# Designing a nanobody against nuclear transport factor 2

The target is nuclear transport factor 2 from Acytosteliaceae.

Target sequence: MSADQISRQFLEHYYNTFDADRKALAPLYTPQSVLTWEGKAIQGKDNIINHVSSLPFQNVKRRLNTLDYQPTSNGLMIMATGDLSIDGGNPMKFTHIFHLVNNAGAFNLMNEFLRLNLE

Starting nanobody, numbered sequentially rather than by an antibody scheme: QVQLQESGGGLVQAGGSLRLSCAASGNLTGVKLRGWYRQAPGKEREFVAGIGRRSTEYADSVKGRFTISRDNAKNTVYLQMNSLKPEDTAVYYCAAFDVEYRRWYWGQGTQVTVSS

Predicted starting complex, target first:
């Protein structure tokens, strides 16, 4: 698969899982993974899953506007931008960055940034 | 938790003006977006205006007539409504969005009635 195909399939899987059953994201993360969520660094699979599972999303609408990716020496960097609406509120722009690392033939999500662009 | 209290609603003739206020209290640390929504009888709640740290946004139906602003010292957001039309008649709700927990908070609403 090309970097383009990997990136698109990863985002589809990530967002579908995030919206349907966030705990099912757990296999992507490791004890060394870091999620920076609105500027707050959350380290480790267990802490990351606890945070995303605690979010009170009711109705989420997401539109992907741009997708960029760069192969790395042992993985892939992905940057997505788009619009996010929660519970019928006004759309908010977001930026979401993923660093996937190949570990024995499977990708792990080692570094992740999510920011709503409200600044 | 965040608490929101609206004030300033009332009855006004078409072409008139009103200024709505929304005071916020509680833990505002994650609140990065404040705004106003409205709901007319028999209609769904609709966006009116929003204010972030460095940006404002308006529904097309109110652009040029309504202005959103804030006083950070009072934790208060304002909606200046000029050139009011009967179509602006609605209950106006102030809103705040916490980005950390992705949660909306709402006031109880204030009635604005514009007579022809």
């Amino acid at each position: 698969m090309s970097a383009d195909q990997i990136s698109r399939q990863f985002l589809e899987h990530y967002y579908n899982t995030f919206d349907a059953d966030r705990k099912a994201l757990a296999p992507l993360y490791t004890p060394q993974s870091v999620l920076t969520w609105e500027g707050k660094a959350i380290q480790g699979k267990d802490n990351i899953i606890n945070h995303v599972s605690s979010l009170p999303f009711q109705n989420v609408k997401r539109r992907l506007n741009t997708l960029d990716y760069q192969p790395t020496s042992n993985g892939l960097m992905i940057m997505a931008t788009g619009d996010l609406s929660i519970d019928g509120g006004n759309p908010m722009k977001f930026t979401h960055i993923f660093h996937l690392v190949n570990n024995a033939g499977a990708f792990n999500l080692m570094n992740e940034f999510l920011r709503l662009n409200l600044e | 938790q965040v608490q929101l209290q609206e004030s300033g609603g009332g009855l006004v003739q078409a072409g008139g003006s009103l200024r709505l206020s929304c005071a916020a209290s509680g833990n505002l640390t994650g609140v990065k977006l404040r705004g106003w929504y409205r709901q007319a009888p028999g209609k769904e709640r609709e966006f009116v205006a929003g204010i972030g740290r460095r940006s404002t946004e308006y529904a097309d139906s109110v652009k040029g007539r309504f202005t959103i602003s804030r006083d950070n010292a009072k934790n208060t957001v304002y909606l200046q409504m000029n050139s009011l039309k009967p179509e602006d008649t609605a209950v106006y709700y102030c809103a705040a969005f916490d980005v950390e927990y992705r949660r909306w908070y709402w006031g109880q609403g204030t009635q604005v009635t514009v007579s022809s």

Every structure and outcome here is computed, and none comes from a binding measurement.

## CDR3 and CDR2

In the binder's CDR3, Tyr101 grazes the target's Leu55 and Pro56. What does swapping tyrosine 101 to lysine do?

Prediction: The mutant ranks about level with the parent sequence, the best design so far, which stays. Lysine brushes the same residues and target Phe57, suggesting that the ring is dispensable.

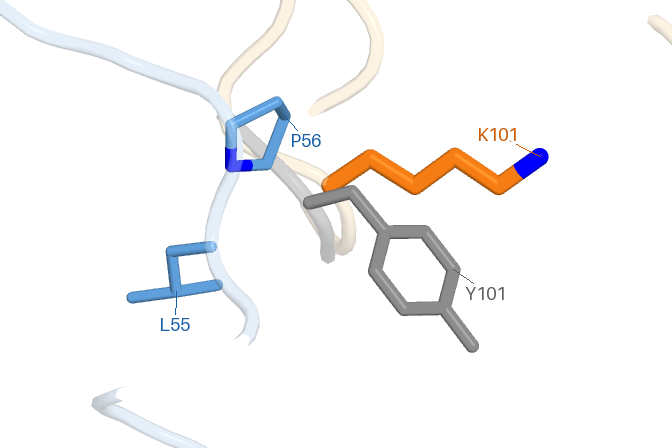
Tyrosine 101 to lysine near target Leu55 and Pro56, with the old side chain gray, the new one orange and target residues blue. Here and below, any dashes link polar atoms that lie close in one sampled model; the text counts only contacts that most of the models share.

The binder's Phe97, also in CDR3, rests against the target's Ile86, Met92 and Leu116. How does phenylalanine 97 to tryptophan fare?

Prediction: It is strongly disfavored by the calculation, and no reliable pose emerges. The larger indole may not fit this hydrophobic patch.

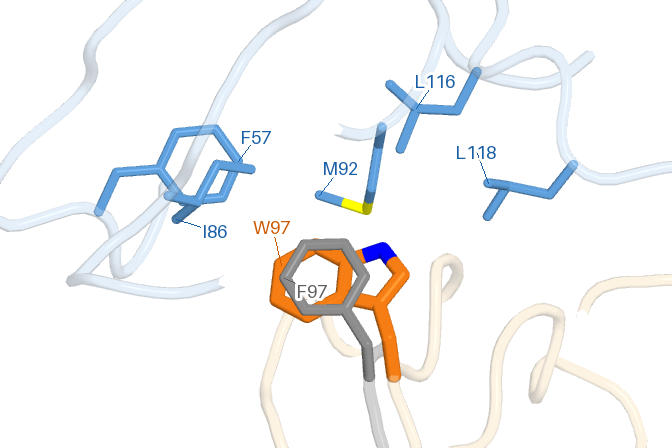
Phenylalanine 97 to tryptophan, with target Ile86, Met92 and Leu116.

Binder Arg54 in CDR2 skims target Glu119, while Val99 in CDR3 lies against target Glu38 and Leu116. What follows from arginine 54 to isoleucine together with valine 99 to tyrosine?

Prediction: The mutant ranks far lower and cannot be placed with confidence. Crowding by tyrosine is plausible, but the two swaps cannot be separated.

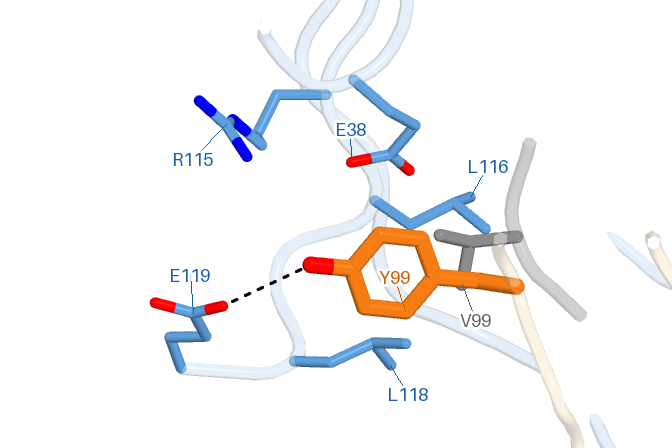
Valine 99 to tyrosine, with target Glu38, Leu116 and Leu118.

What if arginine 54 to asparagine is paired with phenylalanine 97 to asparagine, changing the binder residues beside target Glu119 and the Ile86, Met92 and Leu116 patch, respectively?

Prediction: Predicted affinity is much lower, and the pose is uncertain. A small polar amide would cover the hydrophobic patch poorly, though either swap could contribute.

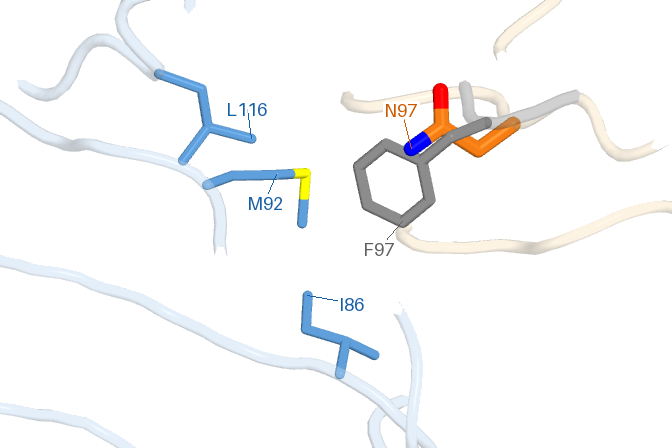
Phenylalanine 97 to asparagine, overlaid on the parent's pose, with target Ile86, Met92 and Leu116.

How does valine 99 to phenylalanine do alone, where the binder meets target Glu38 and Leu116?

Prediction: This mutant also ranks far lower, without a dependable pose. The site probably lacks room for a ring, which could explain the tyrosine mutant too.

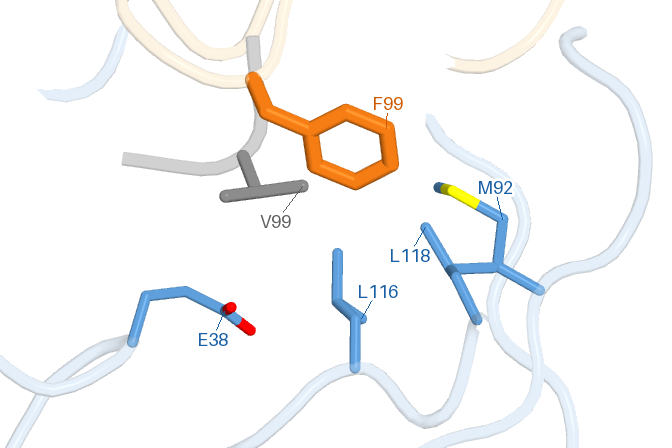
Valine 99 to phenylalanine, with target Glu38, Met92 and Leu116.

Binder Arg54 makes only glancing contact with target Glu119. What is the effect of arginine 54 to histidine?

Prediction: The modelled interaction is essentially unchanged, and the starting design remains the parent sequence. Histidine settles against Glu119 and binder Leu33 reaches target Leu118, but neither contact brings a clear gain.

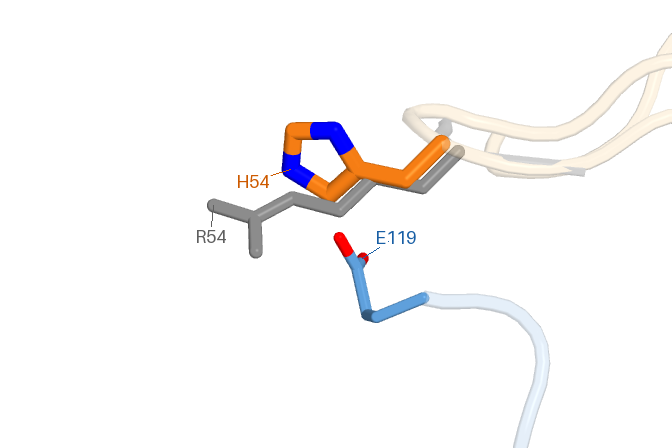
Arginine 54 to histidine, beside target Glu119.

## CDR3 at the target's Trp37, Phe57 and Ile86

Binder Arg102 lies against the target's Trp37, Phe57, Ile86 and Leu114. What happens with arginine 102 to glycine?

Prediction: The mutant is predicted to bind far more weakly, and its placement is unreliable. Removing the side chain probably leaves this hydrophobic pocket empty and may loosen the loop.

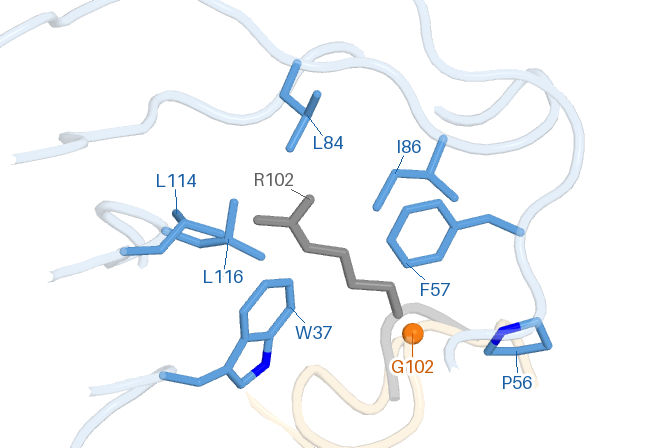
Arginine 102 to glycine, with target Trp37, Phe57, Ile86 and Leu114.

And arginine 102 to leucine, among the same target residues?

Prediction: Predicted affinity is much higher, and this mutant becomes the parent sequence. Leucine keeps the contacts with Trp37, Phe57 and Ile86 but loses Leu114, and binder Val99 gains a backbone hydrogen bond to Trp37. Leucine likely fills the pocket without the cost of burying a charge.

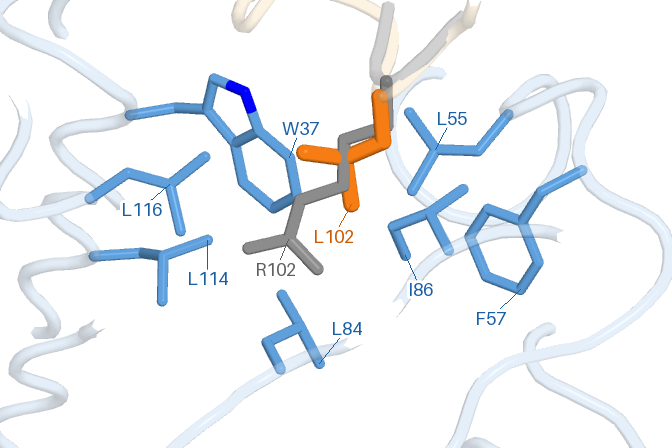
Arginine 102 to leucine, with target Trp37, Phe57 and Ile86.

With binder Leu102 now against target Trp37, Phe57 and Ile86, how does leucine 102 to isoleucine compare?

Prediction: It ranks far lower, so leucine stays. Isoleucine touches the same residues, and the contacts do not explain the drop. Branching nearer the backbone may suit the pocket or loop less well.

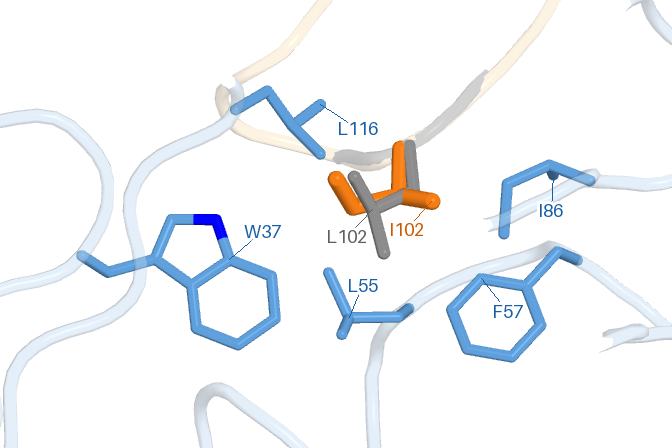
Leucine 102 to isoleucine, with target Trp37, Phe57 and Ile86.

Binder Tyr101 still lightly touches target Leu55 and Pro56. What does tyrosine 101 to leucine do?

Prediction: The modelled interaction gets weaker, although leucine sits against Pro56. Since lysine was tolerated in the earlier parent, this edge position may prefer a longer side chain with a polar tip.

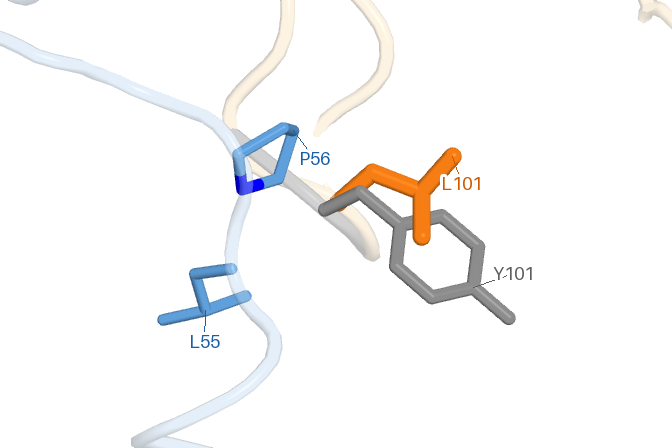
Tyrosine 101 to leucine, near target Leu55 and Pro56.

Binder Phe97 covers target Ile86, Met92 and Leu116, while Val99 meets Glu38 and Leu116 and bonds through its backbone to Trp37. What comes of phenylalanine 97 to leucine plus valine 99 to alanine?

Prediction: The pair is disfavored by the calculation. Leu97 reaches only Met92, and Ala99 keeps Trp37 and Glu38 but loses Leu116. Reduced hydrophobic coverage is the likely cost, with each swap's share unknown.

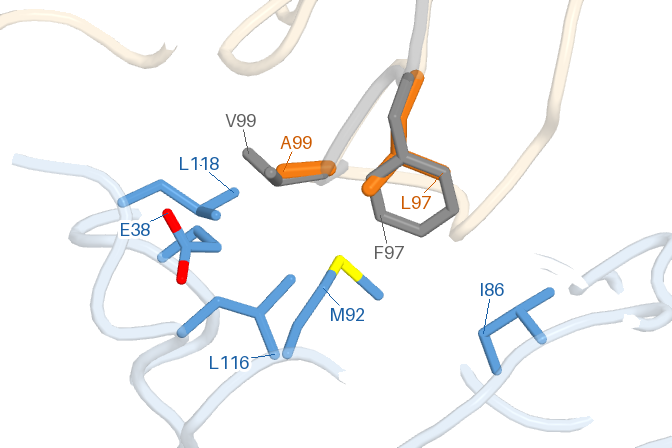
Phenylalanine 97 to leucine and valine 99 to alanine, with target Glu38, Ile86, Met92 and Leu116.

## CDR2 and CDR1

Binder Arg53 leans on target Glu119 and forms a salt bridge with it, while Arg54 just brushes it. How do arginine 53 to lysine and arginine 54 to alanine fare together?

Prediction: The ranking hardly moves, and neither swap is kept. Lys53 preserves the salt bridge, while Ala54 has no lasting target contact. A positive charge at 53 appears sufficient here.

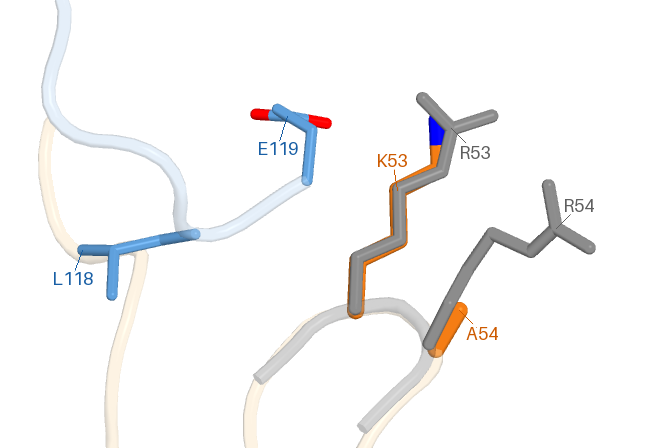
Arginine 53 to lysine and arginine 54 to alanine, with target Leu118 and Glu119.

Val31, in the binder's CDR1, has no persistent contact with the target. What does valine 31 to isoleucine change?

Prediction: Predicted affinity stays about the same, and valine is retained. Isoleucine makes no stable contact either.

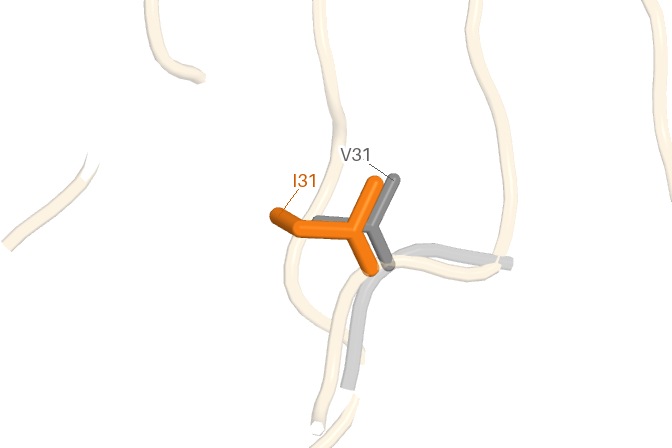
Valine 31 to isoleucine, with no target residue close enough to draw.

## The flanks of the CDR3 contact

Binder Glu100 forms a salt bridge with target Lys40 and a backbone hydrogen bond to Trp37. What is expected of glutamate 100 to methionine?

Prediction: The mutant is predicted to bind more tightly and becomes the parent sequence. Methionine keeps the backbone bond, adds one to target His51, and lies along Trp37 and Lys40. These contacts apparently outweigh the lost salt bridge, which water may have weakened anyway.

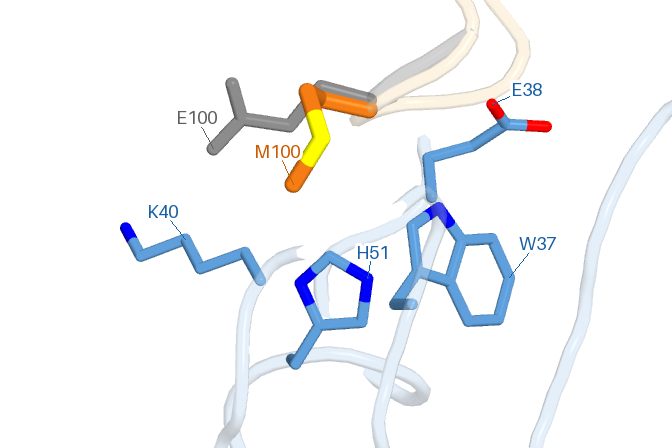
Glutamate 100 to methionine, with target Trp37, Lys40 and His51.

Binder Trp104 hydrogen-bonds to the backbone of target Ile86 and rests on Ile86 and Gly89. How does tryptophan 104 to histidine rank?

Prediction: It ranks much lower and is dropped. Histidine retains the bond and the Ile86 contact but no longer reaches Gly89, so the indole's broad surface probably matters.

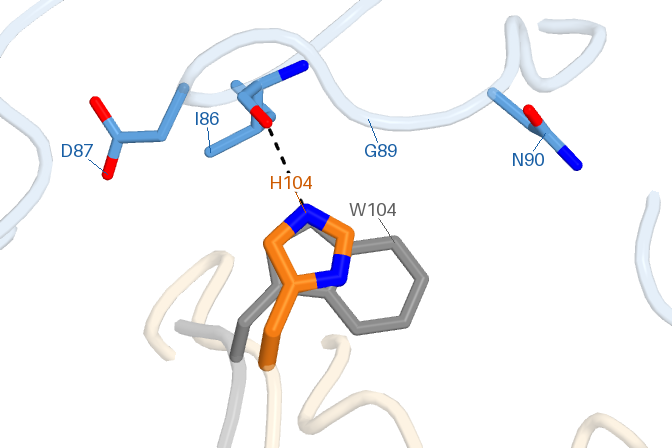
Tryptophan 104 to histidine, with target Ile86 and Gly89.

## Near the target's Glu38 and C-terminal end

Binder Gly52 in CDR2 grazes target Leu118, and Val99 still meets Trp37, Glu38 and Leu116. What results from glycine 52 to alanine with valine 99 to threonine?

Prediction: The modelled interaction gets stronger, and both swaps enter the parent sequence. Ala52 nestles against Leu118. Thr99, similar in shape to valine, keeps its contacts and adds a hydrogen bond to Glu38. Elsewhere, binder Ser55 bonds to the backbone of target Glu119, and binder Met100 and Tyr101 press against target His51. Either swap, or both, could account for the gain.

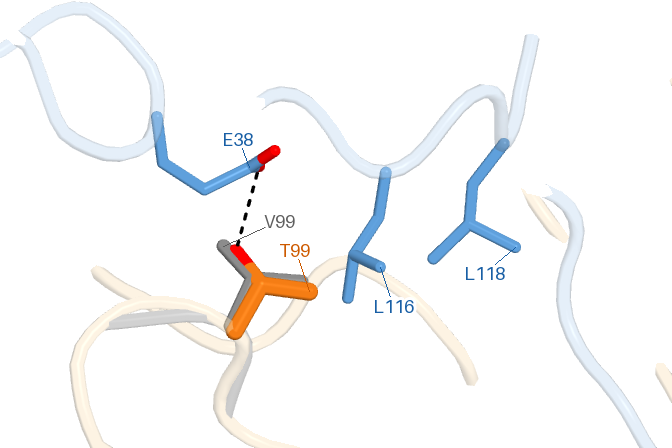
Valine 99 to threonine, with target Glu38, Leu116 and Leu118.

## CDR1 and CDR2

In this parent sequence, binder Val31 still makes no steady target contact. How does valine 31 to isoleucine fare now?

Prediction: Again it ranks about the same and is not kept. The added carbon apparently finds nothing on the target to engage.

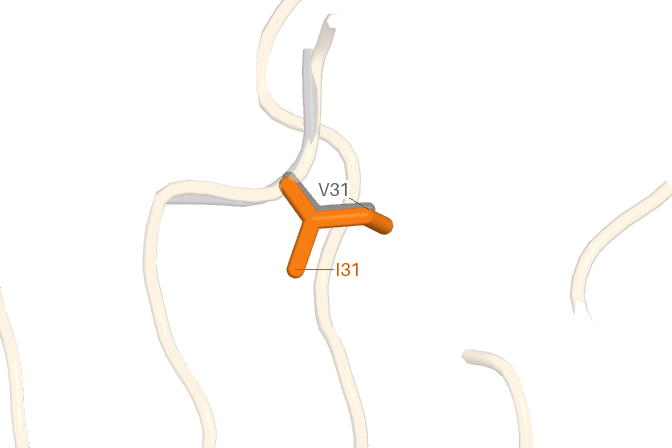
Valine 31 to isoleucine, with no target residue near enough to show.

Binder Ser55 in CDR2 hydrogen-bonds to the backbone of target Glu119 through both its own backbone and its side chain. What does serine 55 to arginine do?

Prediction: Predicted affinity is little changed, so serine stays. Arginine loses those bonds and rests against Glu119 instead, perhaps a roughly even trade.

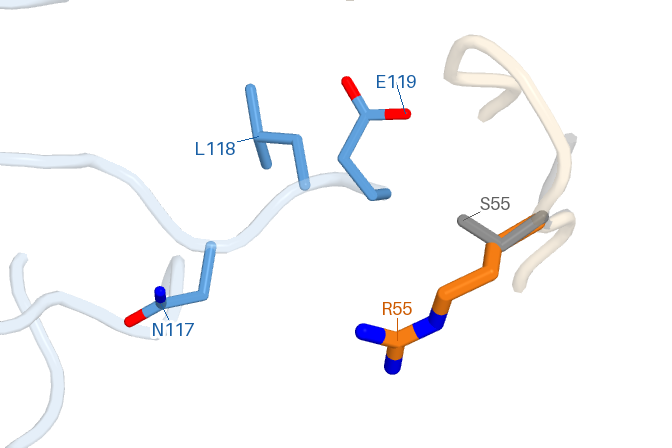
Serine 55 to arginine, with target Leu118 and Glu119.

## The whole interface

The best design carries glycine 52 to alanine, valine 99 to threonine, glutamate 100 to methionine and arginine 102 to leucine. It ranks far above the start, and its interface is predicted with confidence.

Final sequence: QVQLQESGGGLVQAGGSLRLSCAASGNLTGVKLRGWYRQAPGKEREFVAGIARRSTEYADSVKGRFTISRDNAKNTVYLQMNSLKPEDTAVYYCAAFDTMYLRWYWGQGTQVTVSS

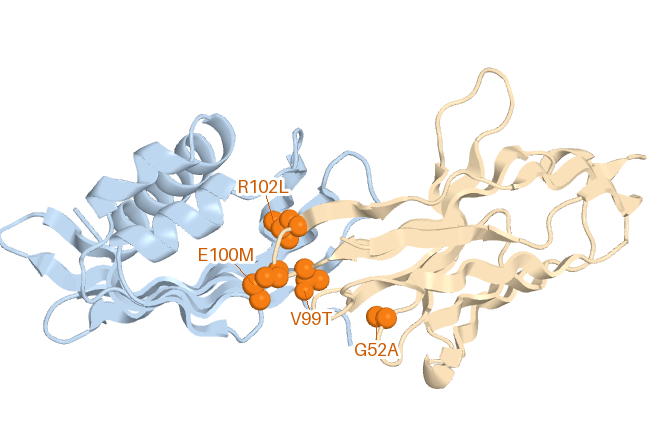
The final complex, with the target pale blue, the binder pale orange and side chains that differ from the start as orange spheres.

The predictions favor a binder whose CDR3 fits closely against the target's hydrophobic surface. Position 102 prefers leucine against target Trp37, Phe57 and Ile86. Position 97 prefers phenylalanine on target Ile86 and Met92, and position 104 prefers tryptophan across target Ile86 and Gly89. At 100, methionine along target Trp37, Lys40 and His51 is favored over a salt bridge.

Compact residues appear to suit binder positions 99 and 52: threonine by target Glu38 and alanine by target Leu118, favored as a pair. Position 53 keeps its salt bridge to target Glu119 with either arginine or lysine, while positions 31, 54 and 55 tolerate some change without gain. Binder Leu33 meets target Met92, and framework Tyr37 and Phe47 meet target Asn90, but these positions are untested.

The calculation disfavors aromatic rings at binder position 99, tryptophan at 97, leucine at 101, glycine or isoleucine at 102, and histidine at 104. Mutants with smaller residues at 97 also rank lower, though each carries a second swap.